The target was a DUF5615 family PIN-like protein from Cyclobacteriaceae.

Target sequence: MKILIDENLSWRIKKYFVNTIDEIKHVSDVKLLNSPDQDIWNWAKNHKYDILTKDTDFYFLSSFYGCPPKIIRLNVGNLSTNLIVEKIFINFDTIESFLNQKDDCYLDIF

Starting nanobody, numbered sequentially along the chain: EVQLVESGGGLVQAGGSLRLSCVASGITLEDHLIAWYRQPPGNERDWVATIFKQFKKYADSVKGRFTVSRDNAKNTLYLQMNSLEPEDTATYYCWDVETDIWGQGTLVTVSS

The two are predicted to dock like this:
Amino acid sequence: MKILIDENLSWRIKKYFVNTIDEIKHVSDVKLLNSPDQDIWNWAKNHKYDILTKDTDFYFLSSFYGCPPKIIRLNVGNLSTNLIVEKIFINFDTIESFLNQKDDCYLDIF
Amino acid sequence: EVQLVESGGGLVQAGGSLRLSCVASGITLEDHLIAWYRQPPGNERDWVATIFKQFKKYADSVKGRFTVSRDNAKNTLYLQMNSLEPEDTATYYCWDVETDIWGQGTLVTVSS
């Protein structure tokens, strides 16, 4: 499982998943901070990462182009890093199943 | 000051069981993501298990044999190790991800 974290989520999330996610990067790690969503989407596709985000900007890219990359959206408000991490752990099995299936390209987590 | 102290290590025969403890001070374990790691002799530290709130995840090598749990009243994390094998021989550590604090470790030796 290879995850690219969008800029609307904190880079501090990475350390909580170093042992449960094979590769996890933040857009700041790959010089994509403040980049257009299309550039982030293309990078993820080319490097075989899936995208973790809080906003809807990738929904339209996913709807139009399909996957890869797959999109995981956290449909949450302004939560602390700790609460974001908890939300991901609550849904970890769902996320893992979603990333391994062939049919769906977009997962919305509430 | 945050401290984590592991205990419960010792010598055990293959097929046996041990329960390790990690007692925390300076943090409330329930609110922190805590991981168990082990370091076999002459090797790198390997991830064993993670606990956060009610959520638990295990390395494939220990799944079904090891169980992590927490006693909130004692601020103590446990690692129950069953069906032990010689390859489980290692120093076992607990680690608080948020503060980046490690315990000093407790040695487990599994004899054949």

Every structure and effect described here came from computational prediction, and none was measured.

## Trial 1: Position 52

The binder bearing Phe52Trp was predicted to engage the target less tightly than the running best, here the starting design. In CDR2, Phe52 had rested against Val85, Glu86 and Phe89 on a target helix. The variant could not be placed reliably, so its contacts were unknown. Tryptophan is also aromatic, but its larger ring system may not have fitted the same space.

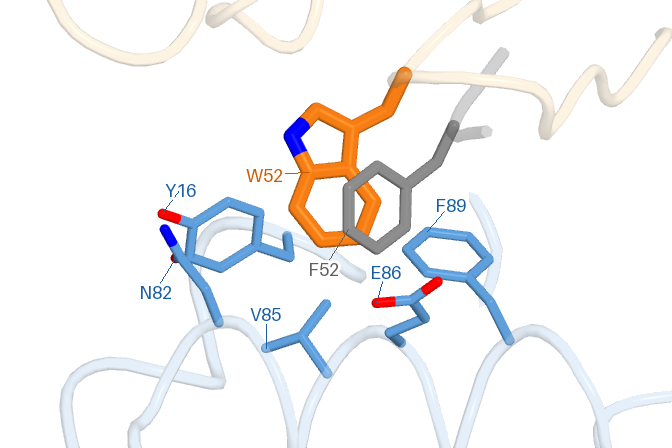
Phe52Trp near target Tyr16, Val85, Glu86 and Phe89, with the old side chain gray, the new one orange and target residues blue. Each close-up shows one of several predicted models, with close polar atoms joined by dashes; the discussion ignores those that don't recur across predictions.

## Trial 2: Positions 55 and 97

The variant Phe55Tyr + Val97Ile had lower predicted affinity than the running best. Phe55 in CDR2 had lain against target Phe89 and Ile90, and Val97 in CDR3 against target Lys15 and Tyr16. One substitution added a hydroxyl beside nonpolar groups, and the other enlarged a branched side chain. Without a dependable model of the complex, neither could be singled out.

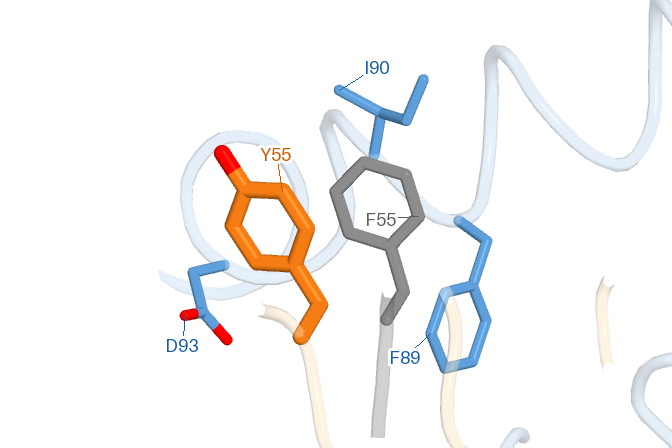
Phe55Tyr with target Phe89, Ile90 and Asp93.

## Trial 3: Position 33

Weaker binding was computed for Leu33Gln. Leu33 in CDR1 had touched the aromatic side chains of target Tyr16 and Phe89, natural partners for a leucine. The variant's position on the target was uncertain. A plausible cost was that glutamine's amide had to give up hydrogen bonds to water, which a nonpolar patch would poorly replace.

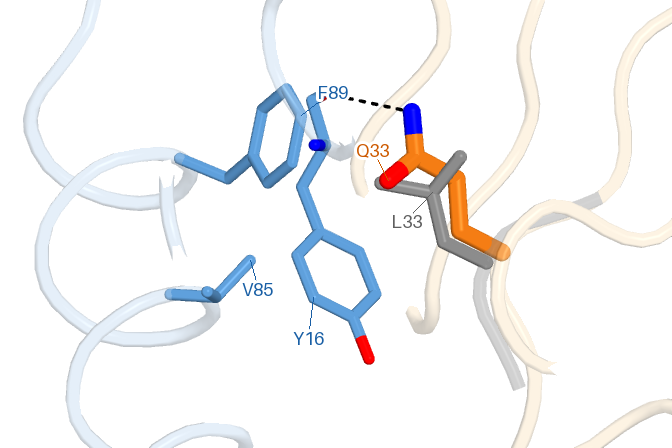
Leu33Gln with target Tyr16, Val85 and Phe89.

## Trial 4: Positions 31 and 52

For predicted binding, Asp31Ile + Phe52Leu was harmful. Asp31 in CDR1 had formed a backbone hydrogen bond with target Asn82, while Phe52 had covered target Val85, Glu86 and Phe89. Leucine kept position 52 hydrophobic but removed its flat ring, and isoleucine made position 31 nonpolar. No trustworthy arrangement emerged, and the two effects could not be separated.

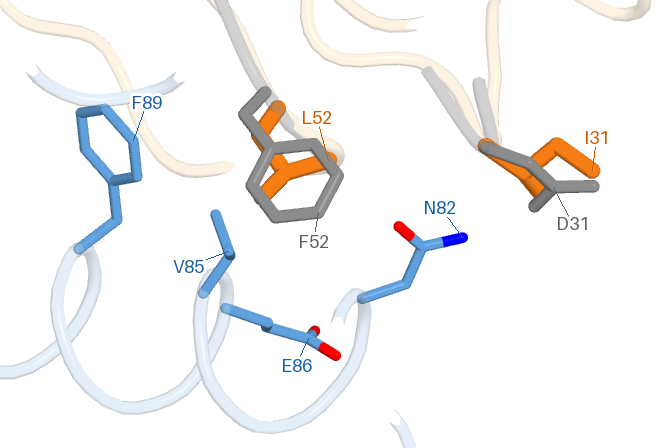
Asp31Ile + Phe52Leu with target Asn82, Val85, Glu86 and Phe89.

## Trial 5: Position 31

With Asp31Gly, the modelled complex was likely tighter than with the running best. Glycine lost the backbone hydrogen bond and only grazed target Asn82. However, binder Lys53 gained a hydrogen bond to Asn82 and a salt bridge with target Glu86. Binder Glu98 also exchanged its backbone hydrogen bond to target Lys15 for a hydrogen bond to Tyr16.

Removing the aspartate may have freed Lys53 to reach these partners, or glycine's flexibility may have let the loops settle differently. Asp31Gly was carried forward.

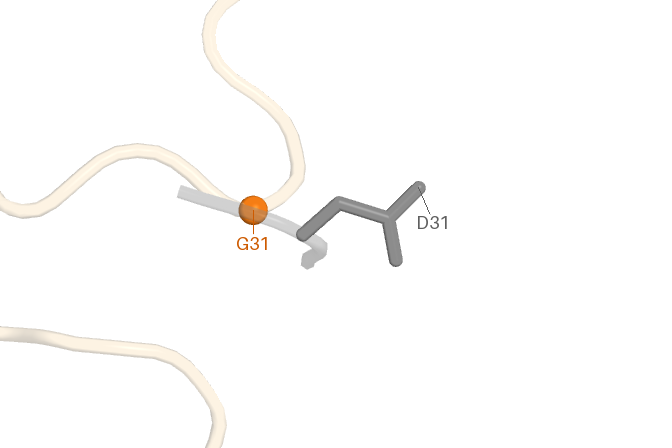
Asp31Gly, with no target residue near enough to be drawn.

## Trial 6: Position 53

The binder bearing Lys53His was expected to hold the target less tightly than the running best did. Histidine at this CDR2 position still touched target Glu86, but lost both the salt bridge and the hydrogen bond to target Asn82. Contacts from binder Trp47 to target Thr20 and from binder Glu98 to target Tyr16 also lapsed. Being shorter and mostly uncharged at neutral pH, histidine probably could not stand in for lysine.

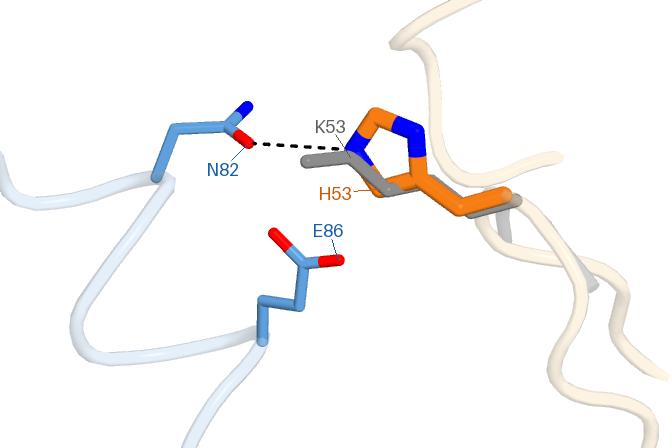
Lys53His with target Asn82 and Glu86.

## Trial 7: Positions 33 and 97

For the variant Leu33Gln + Val97Ile, predicted affinity was far lower than that of the running best. Both original residues had touched target Tyr16, with Leu33 also reaching target Phe89 and Val97 target Lys15. The new complex was too uncertain to interpret. Leu33Gln had been unfavorable alone in the starting design, making it a likely contributor, but the share due to Val97Ile was unknown.

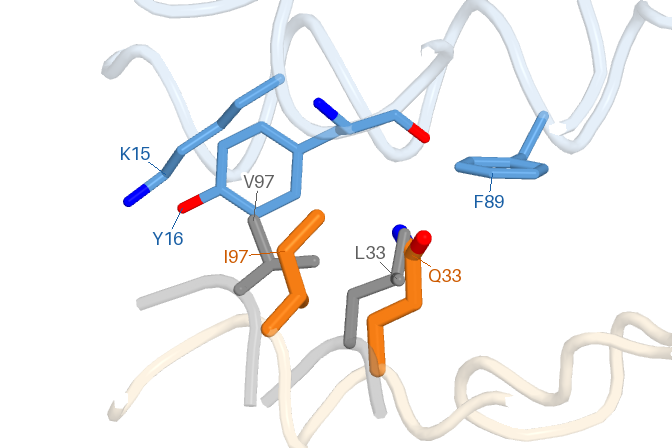
Leu33Gln + Val97Ile with target Lys15, Tyr16 and Phe89.

## Trial 8: Position 52

Much weaker binding was computed for Phe52Arg, and the variant had no well-defined placement. Arginine might in principle have paired with target Glu86, but the phenylalanine it replaced had also covered target Val85 and Phe89. A flexible, charged side chain was presumably a poor match for that largely hydrophobic surface.

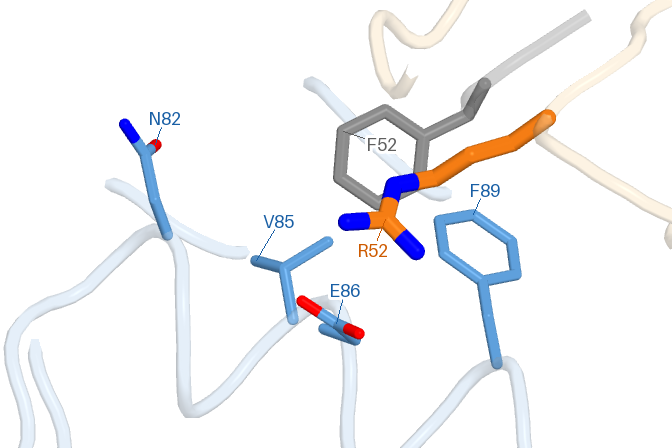
Phe52Arg with target Asn82, Val85, Glu86 and Phe89.

## Trial 9: Positions 50 and 97

Thr50Ile + Val97Ile was predicted to be harmful to binding. Thr50 in CDR2 had only brushed target Asn19, whereas Ile50 reached target Phe89. Ile97 kept valine's contacts with target Lys15 and Tyr16. These contacts did not explain the decline, and neither substitution was tested alone. An added hydrophobic contact was thus no guarantee of a better design.

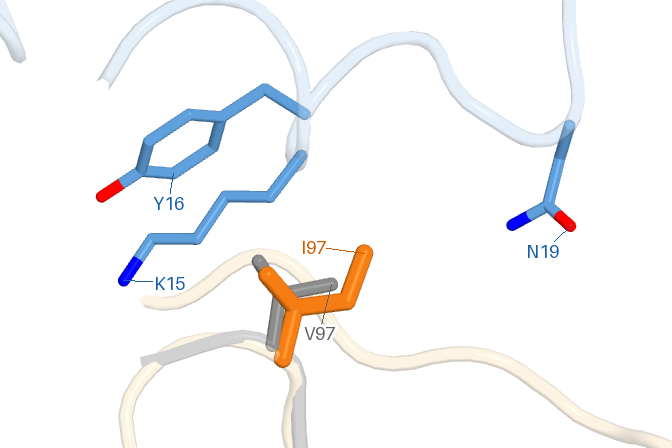
Val97Ile with target Lys15, Tyr16 and Asn19.

## Trial 10: Positions 56 and 57

The complex modelled with Lys56Pro + Lys57Ile was likely tighter than with the running best. In CDR2, neither lysine nor proline at position 56 touched the target consistently. Ile57 kept the lysine's contacts with target Thr20 and Phe92 and added Phe89. Around it, binder Thr50 gained contact with target Phe89, Phe52 with target Tyr16, and Phe55 with target Glu86. Binder Trp47, Phe55 and Val97 lost their close contacts with target Asn19, Phe89 and Lys15, respectively.

Isoleucine plausibly suited the aromatic patch, while proline may have stiffened the loop. Their contributions were not separated, and both were carried forward.

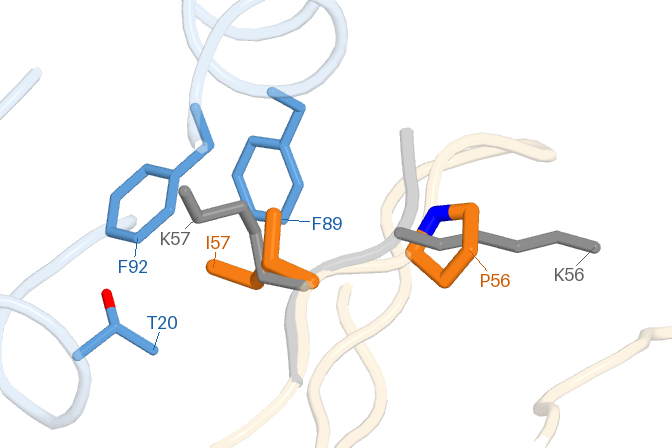
Lys56Pro + Lys57Ile with target Thr20, Phe89 and Phe92, the old binder superimposed on the new pose.

## Trial 11: Position 97

The binder bearing Val97Leu was predicted to engage the target far more tightly than the running best did. Valine by then made only glancing contact with target Lys15, whereas leucine lay against both Lys15 and Tyr16. Binder Trp47 regained target Asn19, and binder Phe52 lost a contact with target Asn82.

Leucine branches one carbon farther from the backbone than valine, which probably helped it reach the tyrosine ring and the nonpolar stem of the lysine. Val97Leu joined the running best.

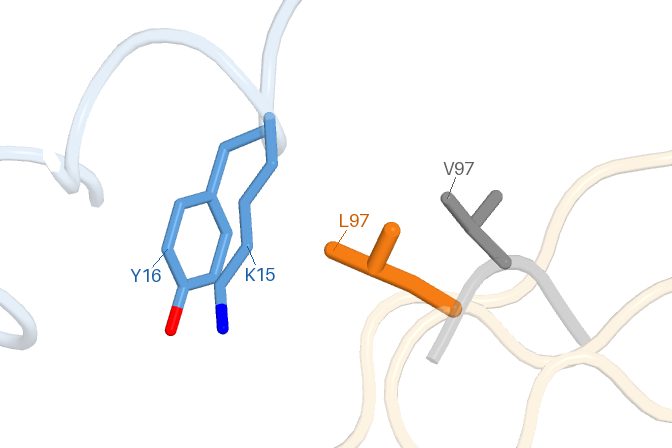
Val97Leu with target Lys15 and Tyr16.

## Trial 12: Position 57

The variant Ile57Thr had much lower predicted affinity than the running best. Threonine kept target Thr20 but lost Phe89 and Phe92, and binder Thr50 lost Phe89 as well. In the framework, Lys63 lost a salt bridge with target Glu96, while Asp60 no longer sat near that like charge. Threonine branches as isoleucine does, but was probably too small and polar for the aromatic patch.

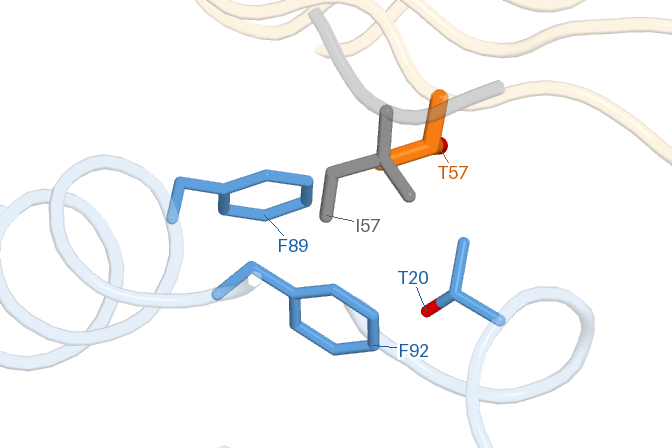
Ile57Thr with target Thr20, Phe89 and Phe92.

## Trial 13: Position 57

Computed binding was far weaker with Ile57Tyr. Tyrosine retained target Thr20 and Phe92 but missed Phe89. As with threonine, binder Thr50 lost target Phe89, and binder Asp60 and Lys63 parted from target Glu96. Restoring bulk was therefore not enough, perhaps because a rigid ring could not settle where isoleucine had.

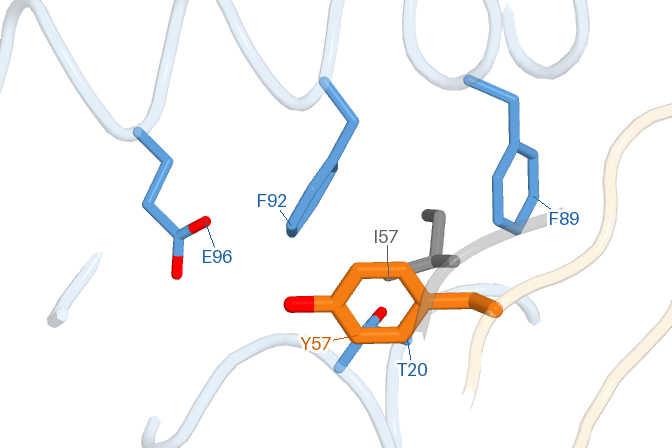
Ile57Tyr with target Thr20, Phe89, Phe92 and Glu96.

## Trial 14: Position 57

For predicted binding, Ile57Trp was very harmful. Like tyrosine, tryptophan touched target Thr20 and Phe92 without reaching Phe89, and the same contacts of binder Thr50, Asp60 and Lys63 disappeared. With smaller and larger replacements alike missing Phe89, the site appeared to need isoleucine's compact, nonpolar shape. Isoleucine stayed in the running best.

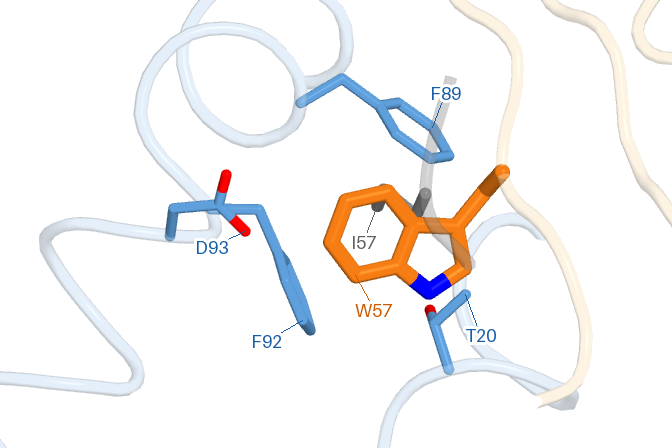
Ile57Trp with target Thr20, Phe89, Phe92 and Asp93.

## Trial 15: Positions 53 and 97

The complex predicted for Lys53Thr + Leu97Arg was likely far looser than with the running best. Thr53 touched and hydrogen-bonded to target Glu86, but lacked the salt bridge and the bond to target Asn82. Arg97 lost target Tyr16 and brought a positive charge close to target Lys15. Binder Phe52 gained contact with Asn82, while binder Trp47 lost target Asn19. Both the lost attraction and the new repulsion could have mattered, in unknown proportions.

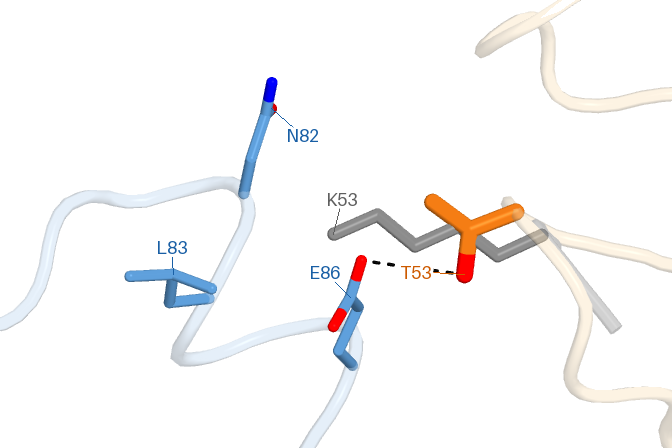
Lys53Thr with target Asn82, Leu83 and Glu86.

## Trial 16: Position 52

The binder bearing Phe52Glu was expected to bind far less tightly than the running best. Phe52 had by then been touching target Tyr16, Val85, Glu86 and Phe89. The variant could not be positioned with confidence, but glutamate would have put a negative charge beside Glu86 and among nonpolar groups. Together with tryptophan and arginine, it suggested that this site depended on both phenylalanine's size and its hydrophobicity.

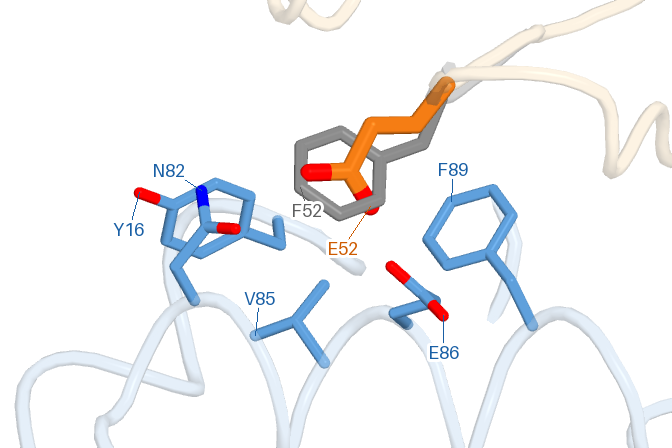
Phe52Glu with target Tyr16, Val85, Glu86 and Phe89, the variant superimposed on the earlier design's pose.

## Trial 17: Positions 33 and 97

For Leu33Val + Leu97Val, predicted affinity was lower than that of the running best. Val33 kept target Tyr16 but lost Phe89, while Val97 still touched target Lys15 and Tyr16. Binder Glu98 gained contact and a hydrogen bond with Tyr16, but binder Phe52 lost that residue, and binder Lys53 lost its bond to target Asn82. The shorter side chains probably filled the interface less well. This agreed with the earlier preference for Leu97, leaving the cost of Leu33Val itself uncertain.

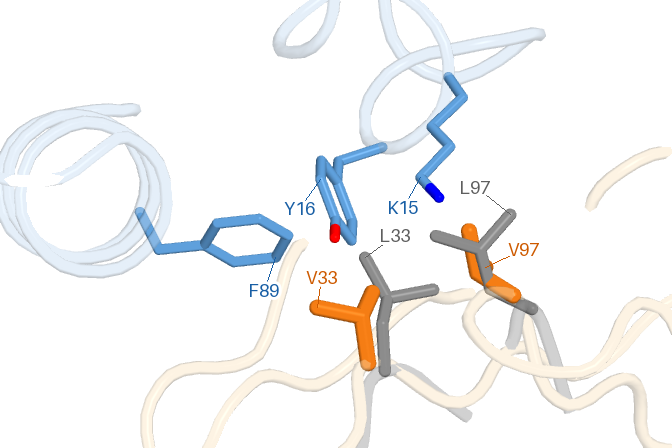
Leu33Val + Leu97Val with target Lys15, Tyr16 and Phe89.

## The final design and the target's preferences

The best design overall carried Asp31Gly + Lys56Pro + Lys57Ile + Val97Leu. Its interface was modelled with confidence, and its predicted binding was far stronger than that of the starting nanobody.

Final sequence: EVQLVESGGGLVQAGGSLRLSCVASGITLEGHLIAWYRQPPGNERDWVATIFKQFPIYADSVKGRFTVSRDNAKNTLYLQMNSLEPEDTATYYCWDLETDIWGQGTLVTVSS

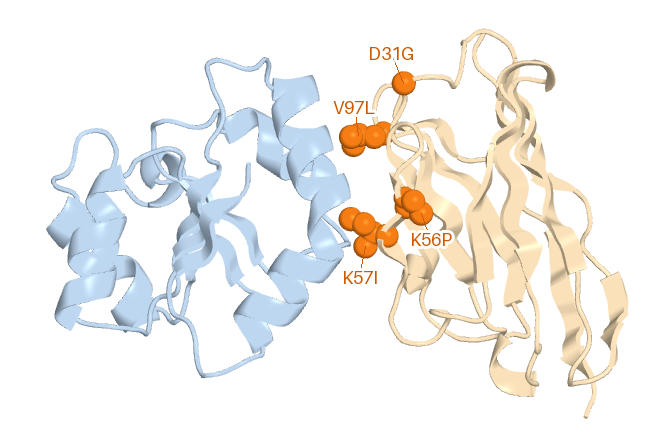
The whole final complex, with the target pale blue, the binder pale orange and side chains that differ from the start as orange spheres.

The predictions favored closely fitted hydrophobic side chains over the target's Tyr16, Val85, Phe89, Ile90 and Phe92. On the binder, that meant leucine at 33, phenylalanine at 52, isoleucine at 57 and leucine at 97. The retained Thr50 and Phe55 also touched target Phe89, though neither was varied alone.

Beside this patch, the predictions favored lysine at binder position 53, pairing with target Asn82 and Glu86, and glycine at 31. Pro56 was compatible but had no demonstrated benefit of its own. In the framework, the unvaried Tyr37 and Trp47 met the target loop around Asn19, and Lys63 paired with target Glu96.

The predictions argued against charge or extra bulk at binder position 52, a polar amide at 33, and either a small polar residue or an aromatic ring at 57. Less certainly, they disfavored positive charge at 97, next to target Lys15.